# Redesigning an Antibody Fv Against a CRM Domain, One Mutation Set at a Time

The target is a CRM domain-containing protein from Betaproteobacteria.

Target sequence: MMLNNKQIKALKAEAHHLKTTVSIGSKGITNQVISEITNTINFHELIKIQIQSDTKEDRLKIAKEICQATESEFVQLIGKQAVIFKRKDEESKFSI

Starting design, an antibody Fv with a VH and a VL chain: VH: DVQLQESGPSLVKPSQTLSLTCSVTGDSVSRRTYSWIRKFPGNRLEYMGYVDYSGSTYYNPSLKSRISITRDTSKNQYYLDLNSVTTEDTATYYCANSNLDYWGQGTLVTVSA VL: DIVLTQSPATLSVTPGNSVSLSCRASQSVEVWLHWYQQKSHESPRLLIKYIDVLMSGIPSRFSGSGSGTDFTLSINSVETEDFGMYFCQQGAEDPPTFGGGTKLEIK

A model of the two together, with the target as the first chain:
């Protein structure tokens, strides 16, 4: 589900308080990393991940690949921290 | 499977109010944001506005106070009212979900004397 | 409002050849640039979101690229089913806006 501007702004505001839950190290995107992110986002819905790649271009590419693999939506990338969102079908903490 | 269908008149006279209905199946208008978009002759698309899950609305400033988007959650429908139409409002009108990946088939509305 | 300028307005191509469609934004739209296809007598269909993320069910011959203000939709080996209108759309600022479209037609 693609987010509209109002949804993105609301999620950015919520993300301000978040701590990094998953880090992507020098090994990059692995099946194990995708499984960890999938479990984490399915539980928390909105998560912040750290991506250790050297350039912003590569970090953005990695964030989009993660979103595609986990069926989540991109919210923002600031520095090495990416915020992604996946709303639960039931018992969601988010009204969007 | 979300489906959206527009209904309403195909001909409206200048100065009247254009009123359209979007019927939604496979989802609830009380859970999602739903939009109106129009396509003018010559293929120009214009985002008109939305009604969100709480009933709050957004309207394109280009339409100012002429536009109203409302909903009826018991019928699972939402509506477009466009006041004081002119021939410049002739367009194909689409309803769509908030992320614009499900669209109705569109309905052509002609504004003519 | 953010203006999206698409070029060319019309692009004639022989099936089997590849094409690129341009979309330029009046200011940065970051990743919030999307591409739609609209065939004759059909509703718009979302092809690509966030510059380069291909929607499920869209053939891999479609791809997106670009950043900031300059974006490209590429179709590798055009098929007859691909003819129609293509629009870019930005969601970075309200109101969302669309480009003027590129008509892809048979040469």
């Amino acid at each position: 589900m693609m987010l509209n501007n109002k949804q993105i702004k609301a999620l950015k505001a919520e993300a301000h308080h978040l701590k990094t839950t998953v880090s992507i190290g020098s090994k990059g995107i692995t099946n194990q990393v995708i499984s960890e992110i999938t479990n984490t986002i399915n539980f928390h819905e909105l998560i912040k991940i750290q991506i250790q790649s050297d350039t912003k271009e590569d970090r953005l590419k990695i964030a989009k690949e993660i979103c595609q693999a986990t069926e989540s939506e991109f919210v923002q990338l600031i520095g090495k921290q990416a915020v992604i969102f996946k709303r639960k079908d039931e018992e969601s903490k988010f009204s969007i | 499977d979300v489906q959206l269908q527009e209904s309403g008149p195909s001909l409206v006279k200048p100065s009247q109010t254009l009123s359209l209905t979007c019927s939604v199946t496979g989802d609830s208008v009380s859970r999602r944001t739903y939009s109106w978009i129009r396509k003018f002759p010559g293929n120009r698309l214009e985002y008109m506005g939305y009604v969100d899950y709480s009933g709050s609305t957004y309207y394109n400033p280009s339409l100012k106070s002429r536009i109203s988007i409302t909903r009826d959650t018991s019928k699972n429908q939402y509506y477009l009212d466009l006041n004081s139409v002119t021939t410049e409002d002739t367009a194909t009108y689409y309803c769509a979900n908030s992320n614009l990946d499900y669209w109705g088939q569109g309905t052509l509305v002609t504004v003519s004397a | 409002d953010i203006v999206l300028t698409q070029s060319p307005a019309t692009l004639s191509v022989t099936p089997g050849n590849s094409v690129s469609l341009s979309c330029r934004a009046s200011q940065s739209v970051e990743v919030w640039l999307h591409w739609y296809q609209q065939k004759s007598h059909e509703s718009p269909r979302l092809l690509i979101k966030y510059i380069d993320v291909l929607m499920s069910g869209i053939p891999s011959r479609f791809s997106g690229s670009g950043s900031g203000t300059d974006f490209t939709l590429s179709i590798n080996s055009v098929e007859t089913e691909d003819f129609g209108m293509y629009f870019c759309q930005q969601g970075a600022e309200d109101p969302p806006t669309f480009g003027g479209g590129t008509k892809l037609e048979i040469k």

Residues are numbered sequentially along each chain as shown. The structures and every effect reported here are computed, resting on how a structure prediction model judges the interface; nothing has been measured.

## VL G91P

Does VL G91P, in CDR-L3, raise, lower or preserve binding to the target, compared with the starting design? It is predicted to lower it, so the starting design remains the running best. G91 lies near target N5 and makes only slight contact. With proline there, the model no longer places the residue confidently. Proline is rigid and glycine is flexible, so the loop may be unable to keep its shape.

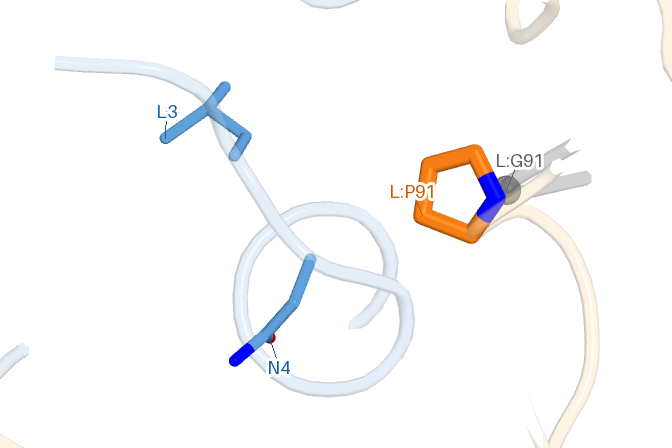
In this close-up of VL G91P, the old side chain is gray, the new one orange, and target residues L3 and N4 are blue. The close-ups each come from a single predicted structure, whose polar contacts are dashed; the discussion ignores those that don't recur across predictions.

## VH R32Q/T33P

Is the pair VH R32Q/T33P, side by side in CDR-H1, a help, a hindrance or neither for binding the target? A help, by prediction, and both mutations are carried forward in the new running best. In the starting design, VH R32 sits close to target R87, positive beside positive. Q32 is neutral and rests against target M1 instead. At position 33, threonine only grazes target N4, while proline lightly touches N4, Q7 and I96. Relief from the like charges may explain the gain, but the two mutations are not tested apart.

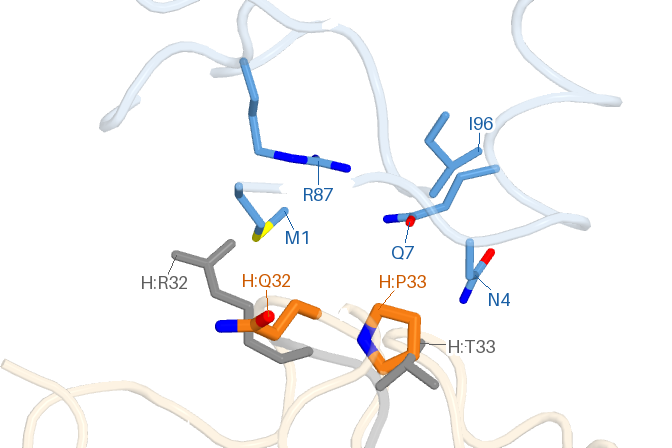
Close-up of VH R32Q/T33P with target residues M1, N4, Q7, R87 and I96.

## VL G91V

What happens to binding when the running best carries VL G91V, in CDR-L3? Binding probably deteriorates, and the mutation is dropped. V91 makes slight contact with target L3 as well as N5, and nearby VL W32 gains packing on V75. Against that, VL Y50 loses its packing on target M2. Valine puts a side chain where glycine has none, and the added bulk may disturb the neighboring contacts.

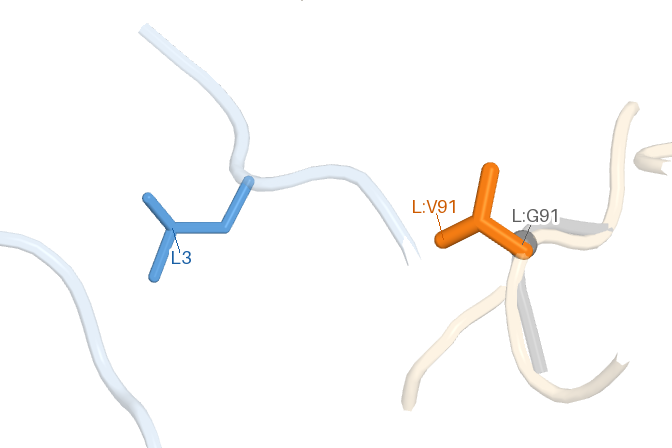
Close-up of VL G91V with target residue L3.

## VH Y50T

Is the VH Y50T version, changed in CDR-H2, a better binder than the running best? No, it is predicted to be a poorer one, and Y50 stays. The tyrosine lies against target K6, whereas T50 has no lasting contact with the target. VH Y53 also loses its packing on I96. Two hydrogen bonds appear elsewhere, from VH D101 to the backbone of M2 and from the backbone of VL L54 to Q68, but they do not make up the difference. Threonine is probably too small to replace the broad aromatic ring.

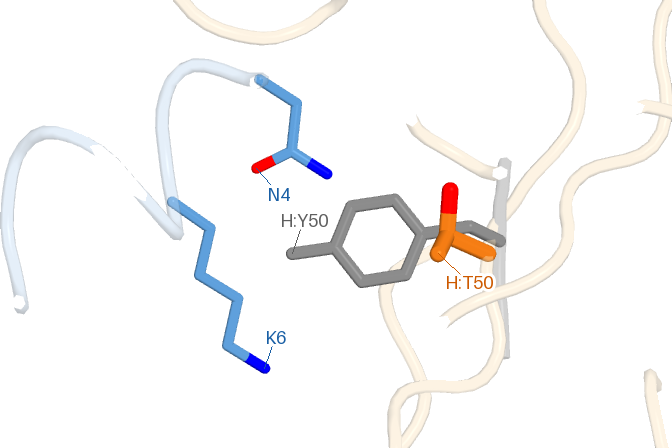
Close-up of VH Y50T with target residues N4 and K6.

## VH P33T, VL W32R/D94S

Does combining VH P33T in CDR-H1 with VL W32R in CDR-L1 and VL D94S in CDR-L3 raise, lower or preserve binding? It is predicted to lower it by a wide margin, so none of the three is kept. In the running best, VH P33 lightly touches target N4, Q7 and I96, VL W32 packs against I8, and VL D94 packs against N5. None of the replacements is placed with confidence. The contacts therefore cannot say which mutation does the damage, or whether all three share it.

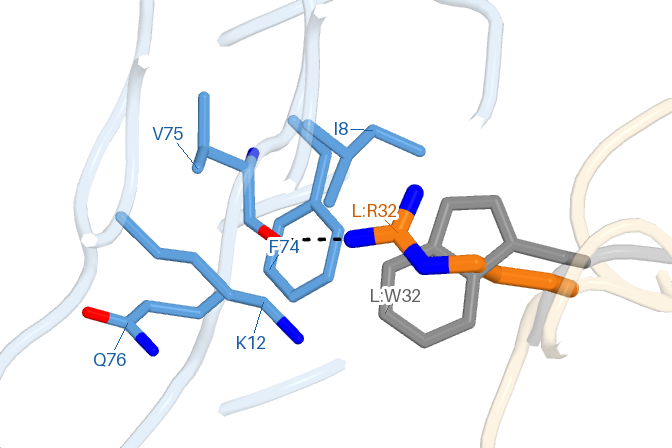
Close-up of VL W32R with target residues I8, K12, F74, V75 and Q76.

## VL V31Y/L54R/D94S

Are VL V31Y in CDR-L1, L54R in CDR-L2 and D94S in CDR-L3 together a help, a hindrance or neither? A severe hindrance, by prediction, and the running best is unchanged. V31 nestles against target L60 and F74, L54 comes only slightly near Q68, and D94 packs on N5. All three new residues lack a confident placement. Losing the small nonpolar V31 from a nonpolar patch may contribute, but D94S also appeared in the previous poor combination, and neither trial isolates it.

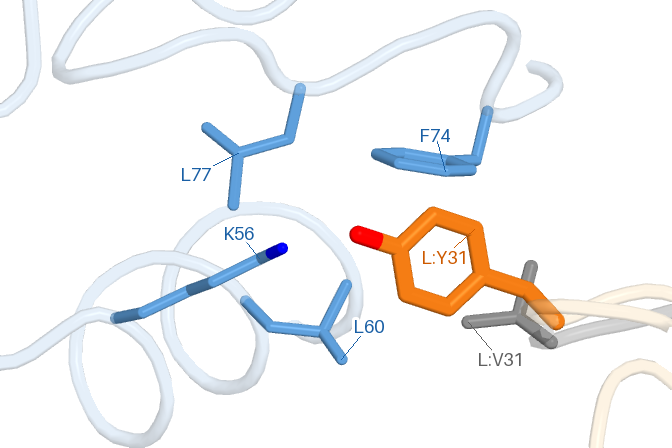
Close-up of VL V31Y with target residues K56, L60, F74 and L77.

## VH Y50R/Y53K/S98D

What happens to binding when the binder carries VH Y50R and Y53K, both in CDR-H2, plus S98D in CDR-H3? Binding probably stays about level, and the running best is retained without them. R50 has only slight contact with target N4 and K6, less than the tyrosine's packing on K6. K53 still packs on S95 and I96, but hydrogen-bonds to the backbone of F94 rather than S95 and comes near the like-charged R87. D98 does better than the serine, packing on N4 and hydrogen-bonding to it. These gains and losses may roughly cancel.

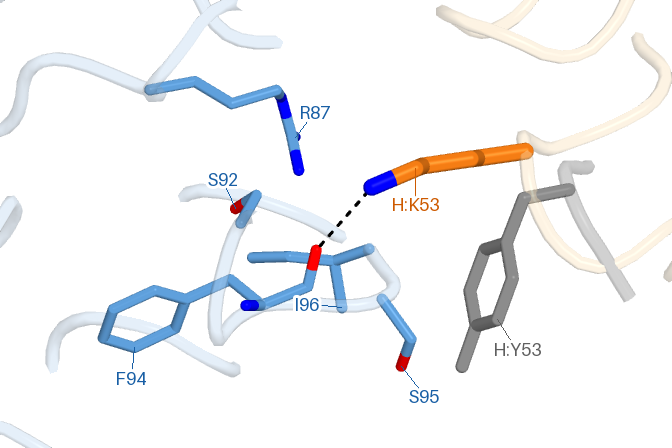
Close-up of VH Y53K with target residues R87, S92, F94, S95 and I96.

## VL W32R/A92S/E93H

Is the version with VL W32R in CDR-L1 and A92S/E93H in CDR-L3 a better binder than the running best? Yes, it is predicted to be the better binder, and all three mutations are carried forward. R32 keeps the packing on target I8 that tryptophan had and adds a hydrogen bond to the backbone of V75. At position 92, the residue's own backbone now hydrogen-bonds to N5, while H93 touches N5 as slightly as E93 did. Arginine's long, polar side chain may account for part of the gain, though the mutations are not separated. W32R was also in a much poorer combination earlier, so its partners there, or the mix, deserve suspicion.

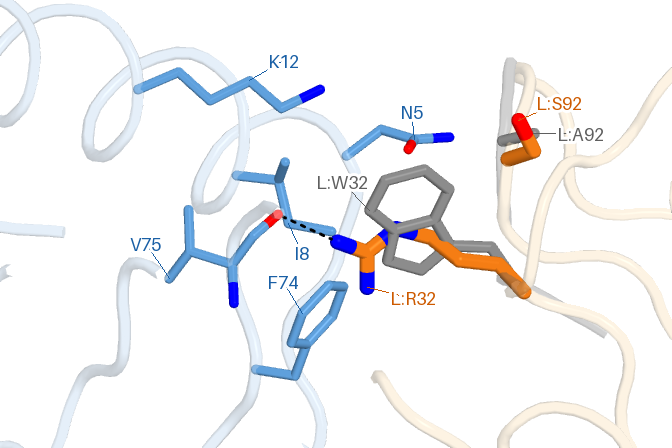
Close-up of VL W32R/A92S with target residues N5, I8, K12, F74 and V75.

## VH D101E, VL R32L

Does VH D101E in CDR-H3, joined with VL R32L in CDR-L1, raise, lower or preserve binding? It is predicted to lower it greatly, and both are discarded. VH D101 has slight contact with target M2; VL R32 packs on I8 and hydrogen-bonds to the backbone of V75. Neither E101 nor L32 is placed confidently. Leucine cannot form arginine's side-chain hydrogen bond, which may matter, but the pair leaves the blame undivided.

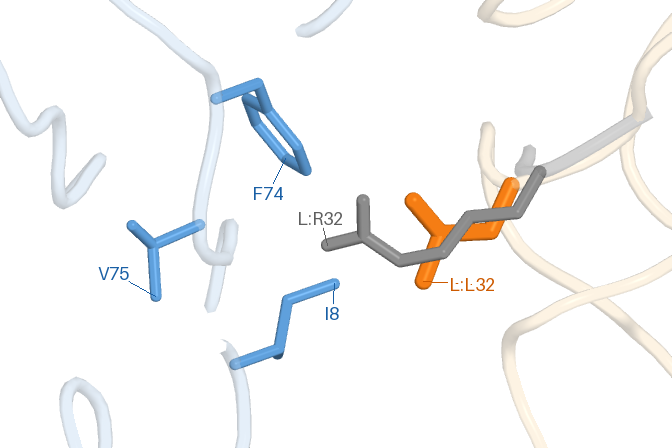
Close-up of VL R32L with target residues I8, F74 and V75.

## VL G91L/S92K

Are the neighboring CDR-L3 mutations VL G91L/S92K a help, a hindrance or neither? A hindrance, by prediction, so G91 and S92 remain. In the running best, the backbones of both residues hydrogen-bond to target N5. L91 gives up that bond for slight contact with L3 and N5. K92 keeps its backbone bond but brings a positive charge near target K12. Side-chain bulk at 91 and like charges at 92 are both plausible causes, and this pair cannot weigh one against the other.

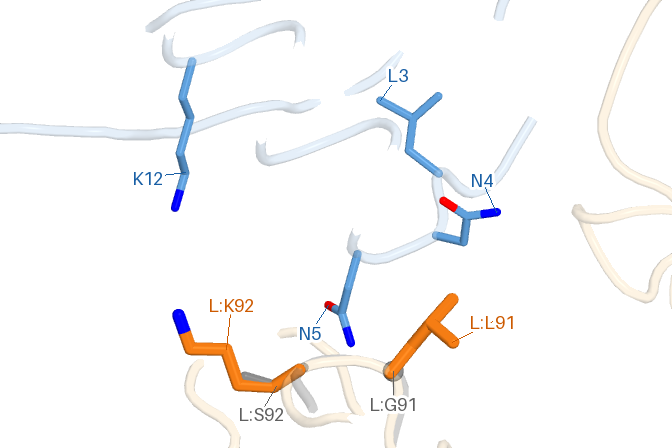
Close-up of VL G91L/S92K with target residues L3, N4, N5 and K12.

## VH D101E, VL D52G

What happens to binding when VH D101E in CDR-H3 is paired with VL D52G in CDR-L2? Binding probably deteriorates sharply, and the running best stands. VL D52 forms a salt bridge with target K64, which glycine, having no charged side chain, cannot replace. E101 loses the slight contact D101 had with M2. Nearby, VL K49 stops packing on M2, and the backbone of VL Y50 loses its hydrogen bond to K64. The missing salt bridge is a likely contributor, but D101E came along too.

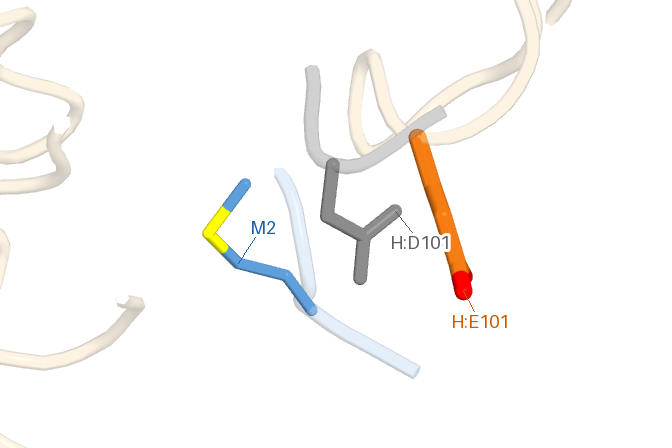
Close-up of VH D101E with target residue M2.

## VL V53F

Is the VL V53F version, altered in CDR-L2, a better binder than the running best? No, it is predicted to be a poorer binder, and V53 is kept. Valine packs on target K64; phenylalanine leaves K64 and packs on Q68 instead. The larger side chain may simply be too bulky for this spot.

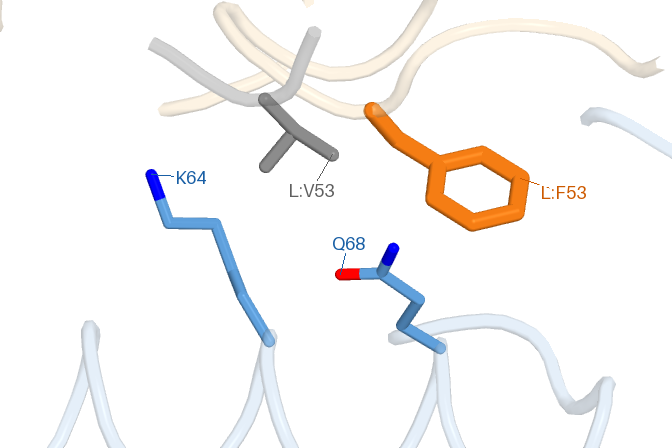
Close-up of VL V53F with target residues K64 and Q68.

## VH Y53S

Does VH Y53S, in CDR-H2, raise, lower or preserve binding? It is predicted to preserve it, more or less, so the running best keeps Y53. The tyrosine packs on target S95 and I96 and hydrogen-bonds to the backbone of both. Serine retains only the bond to the S95 backbone. The lost packing seems to cost little, which suggests that an aromatic ring is not essential here.

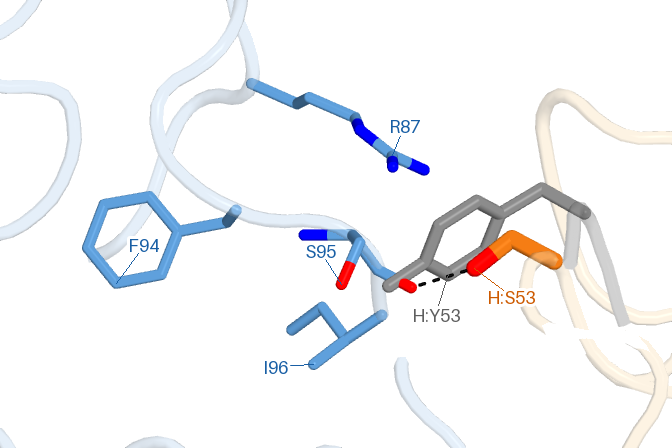
Close-up of VH Y53S with target residues R87, F94, S95 and I96.

## VL L54I

Is VL L54I, in CDR-L2, a help, a hindrance or neither? Neither, really, by prediction, and L54 stays. Leucine has slight contact with target Q68; with isoleucine, the residue's backbone hydrogen-bonds to Q68. The two side chains are similar in size and equally nonpolar, which may be why so little changes.

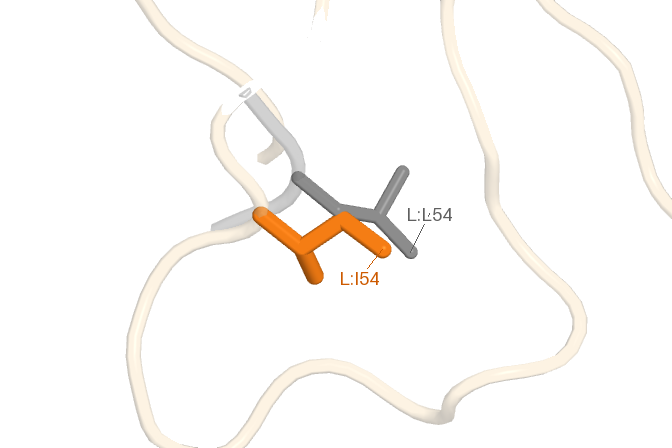
Close-up of VL L54I, with no target residue close enough to be drawn.

## VL V53I

What happens to binding when the binder carries VL V53I, in CDR-L2? Binding probably deteriorates, and valine is kept again. I53 still packs on target K64 and even adds Q68, so the contacts do not explain the loss. As with phenylalanine, the side chain is larger than valine, and a limit on size is a possible reason.

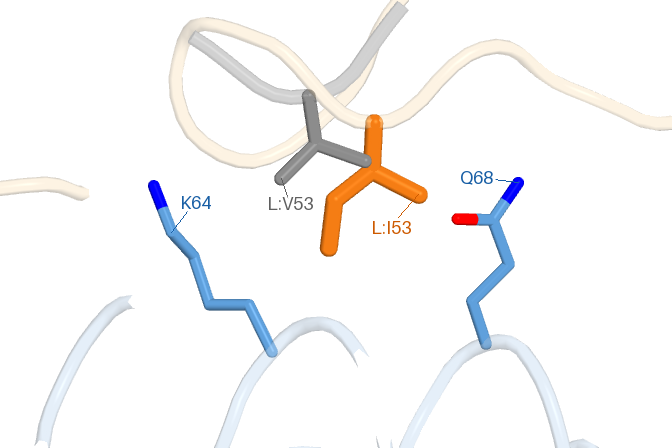
Close-up of VL V53I with target residues K64 and Q68.

## VH P33K, VL R32Q

Is the version with VH P33K in CDR-H1 and VL R32Q in CDR-L1 a better binder than the running best? No, it is predicted to be a far poorer binder, and neither mutation is kept. VH P33 packs on target Q7, while VL R32 packs on I8 and hydrogen-bonds to the V75 backbone. Neither K33 nor Q32 has a confident placement. Glutamine is shorter than arginine and uncharged, which may weaken its hold, but the contacts do not separate the two effects.

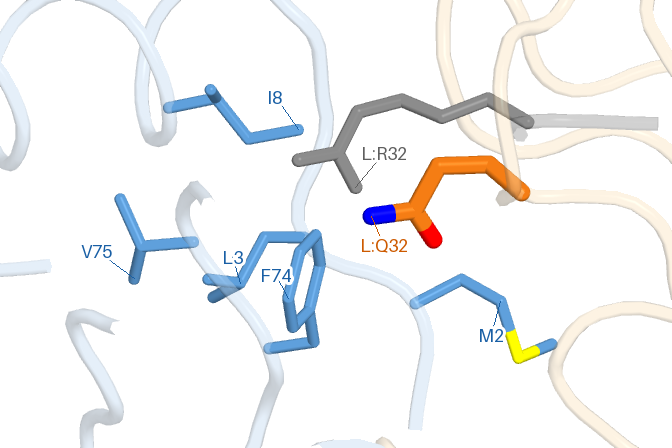
Close-up of VL R32Q with target residues M2, L3, I8, F74 and V75.

## VH N99A

Does VH N99A, in CDR-H3, raise, lower or preserve binding? It is predicted to raise it by a large margin, and A99 enters the running best. Asparagine packs on target M2 and L3 and hydrogen-bonds to the M2 backbone. Alanine gives up that bond but keeps the packing. Around it, VH R31 now packs on D89, S98 on N4 and D101 on M1. A small nonpolar residue probably suits the nonpolar M2 and L3 better than a polar one.

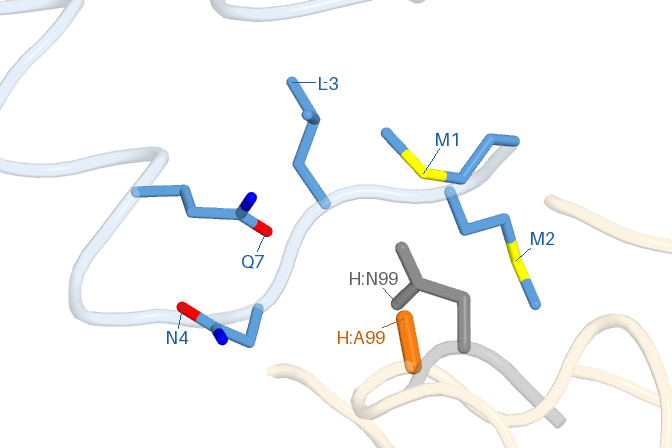
Close-up of VH N99A with target residues M1, M2, L3, N4 and Q7.

## The best design

The overall best is this last version, predicted to bind far better than the starting design. It carries VH R32Q/T33P/N99A and VL W32R/A92S/E93H.

Final design: VH: DVQLQESGPSLVKPSQTLSLTCSVTGDSVSRQPYSWIRKFPGNRLEYMGYVDYSGSTYYNPSLKSRISITRDTSKNQYYLDLNSVTTEDTATYYCANSALDYWGQGTLVTVSA VL: DIVLTQSPATLSVTPGNSVSLSCRASQSVEVRLHWYQQKSHESPRLLIKYIDVLMSGIPSRFSGSGSGTDFTLSINSVETEDFGMYFCQQGSHDPPTFGGGTKLEIK

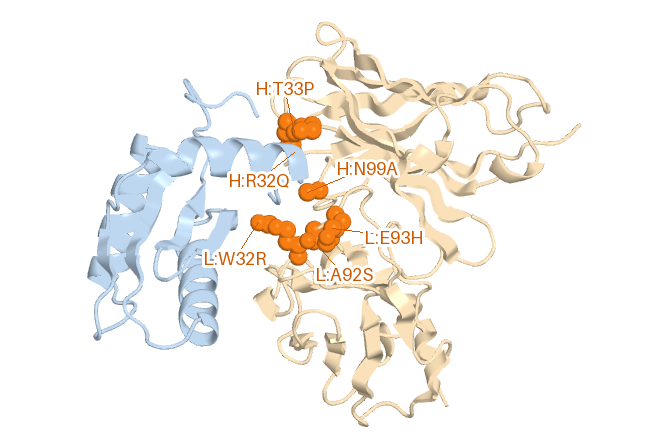
The whole final complex, with the target pale blue, the binder pale orange, and the side chains that differ from the start as orange spheres.

## What this target wants from a binder

The predictions favor matching the target's charges. In the final model, acidic VH D52 and VL D52 pair with target K6 and K64, while basic VH R31 and VL K49 pair with D89 and E73. VL D52 looks worth keeping, although its only replacement came with another mutation. A positive charge close to target R87 or K12 is best avoided.

The target's M1, M2 and L3 favor a compact, nonpolar contact from CDR-H3, and alanine at VH 99 has the clearest support of any mutation here. VH D101 is best left alone: both combinations with glutamate fare much worse, though neither isolates it. The same caution applies to VL D94, whose change to serine appears in two very poor combinations.

In CDR-H2, VH Y50 favors its aromatic ring over threonine, while VH 53 tolerates serine. In the light chain, position 53 favors valine over larger isoleucine or phenylalanine, position 54 accepts leucine or isoleucine, and position 91 favors glycine, since proline and valine each do worse alone and leucine does worse beside S92K. Arginine at VL 32 is favored in the current setting, where versions with leucine or glutamine fare much worse, but always with a second mutation present.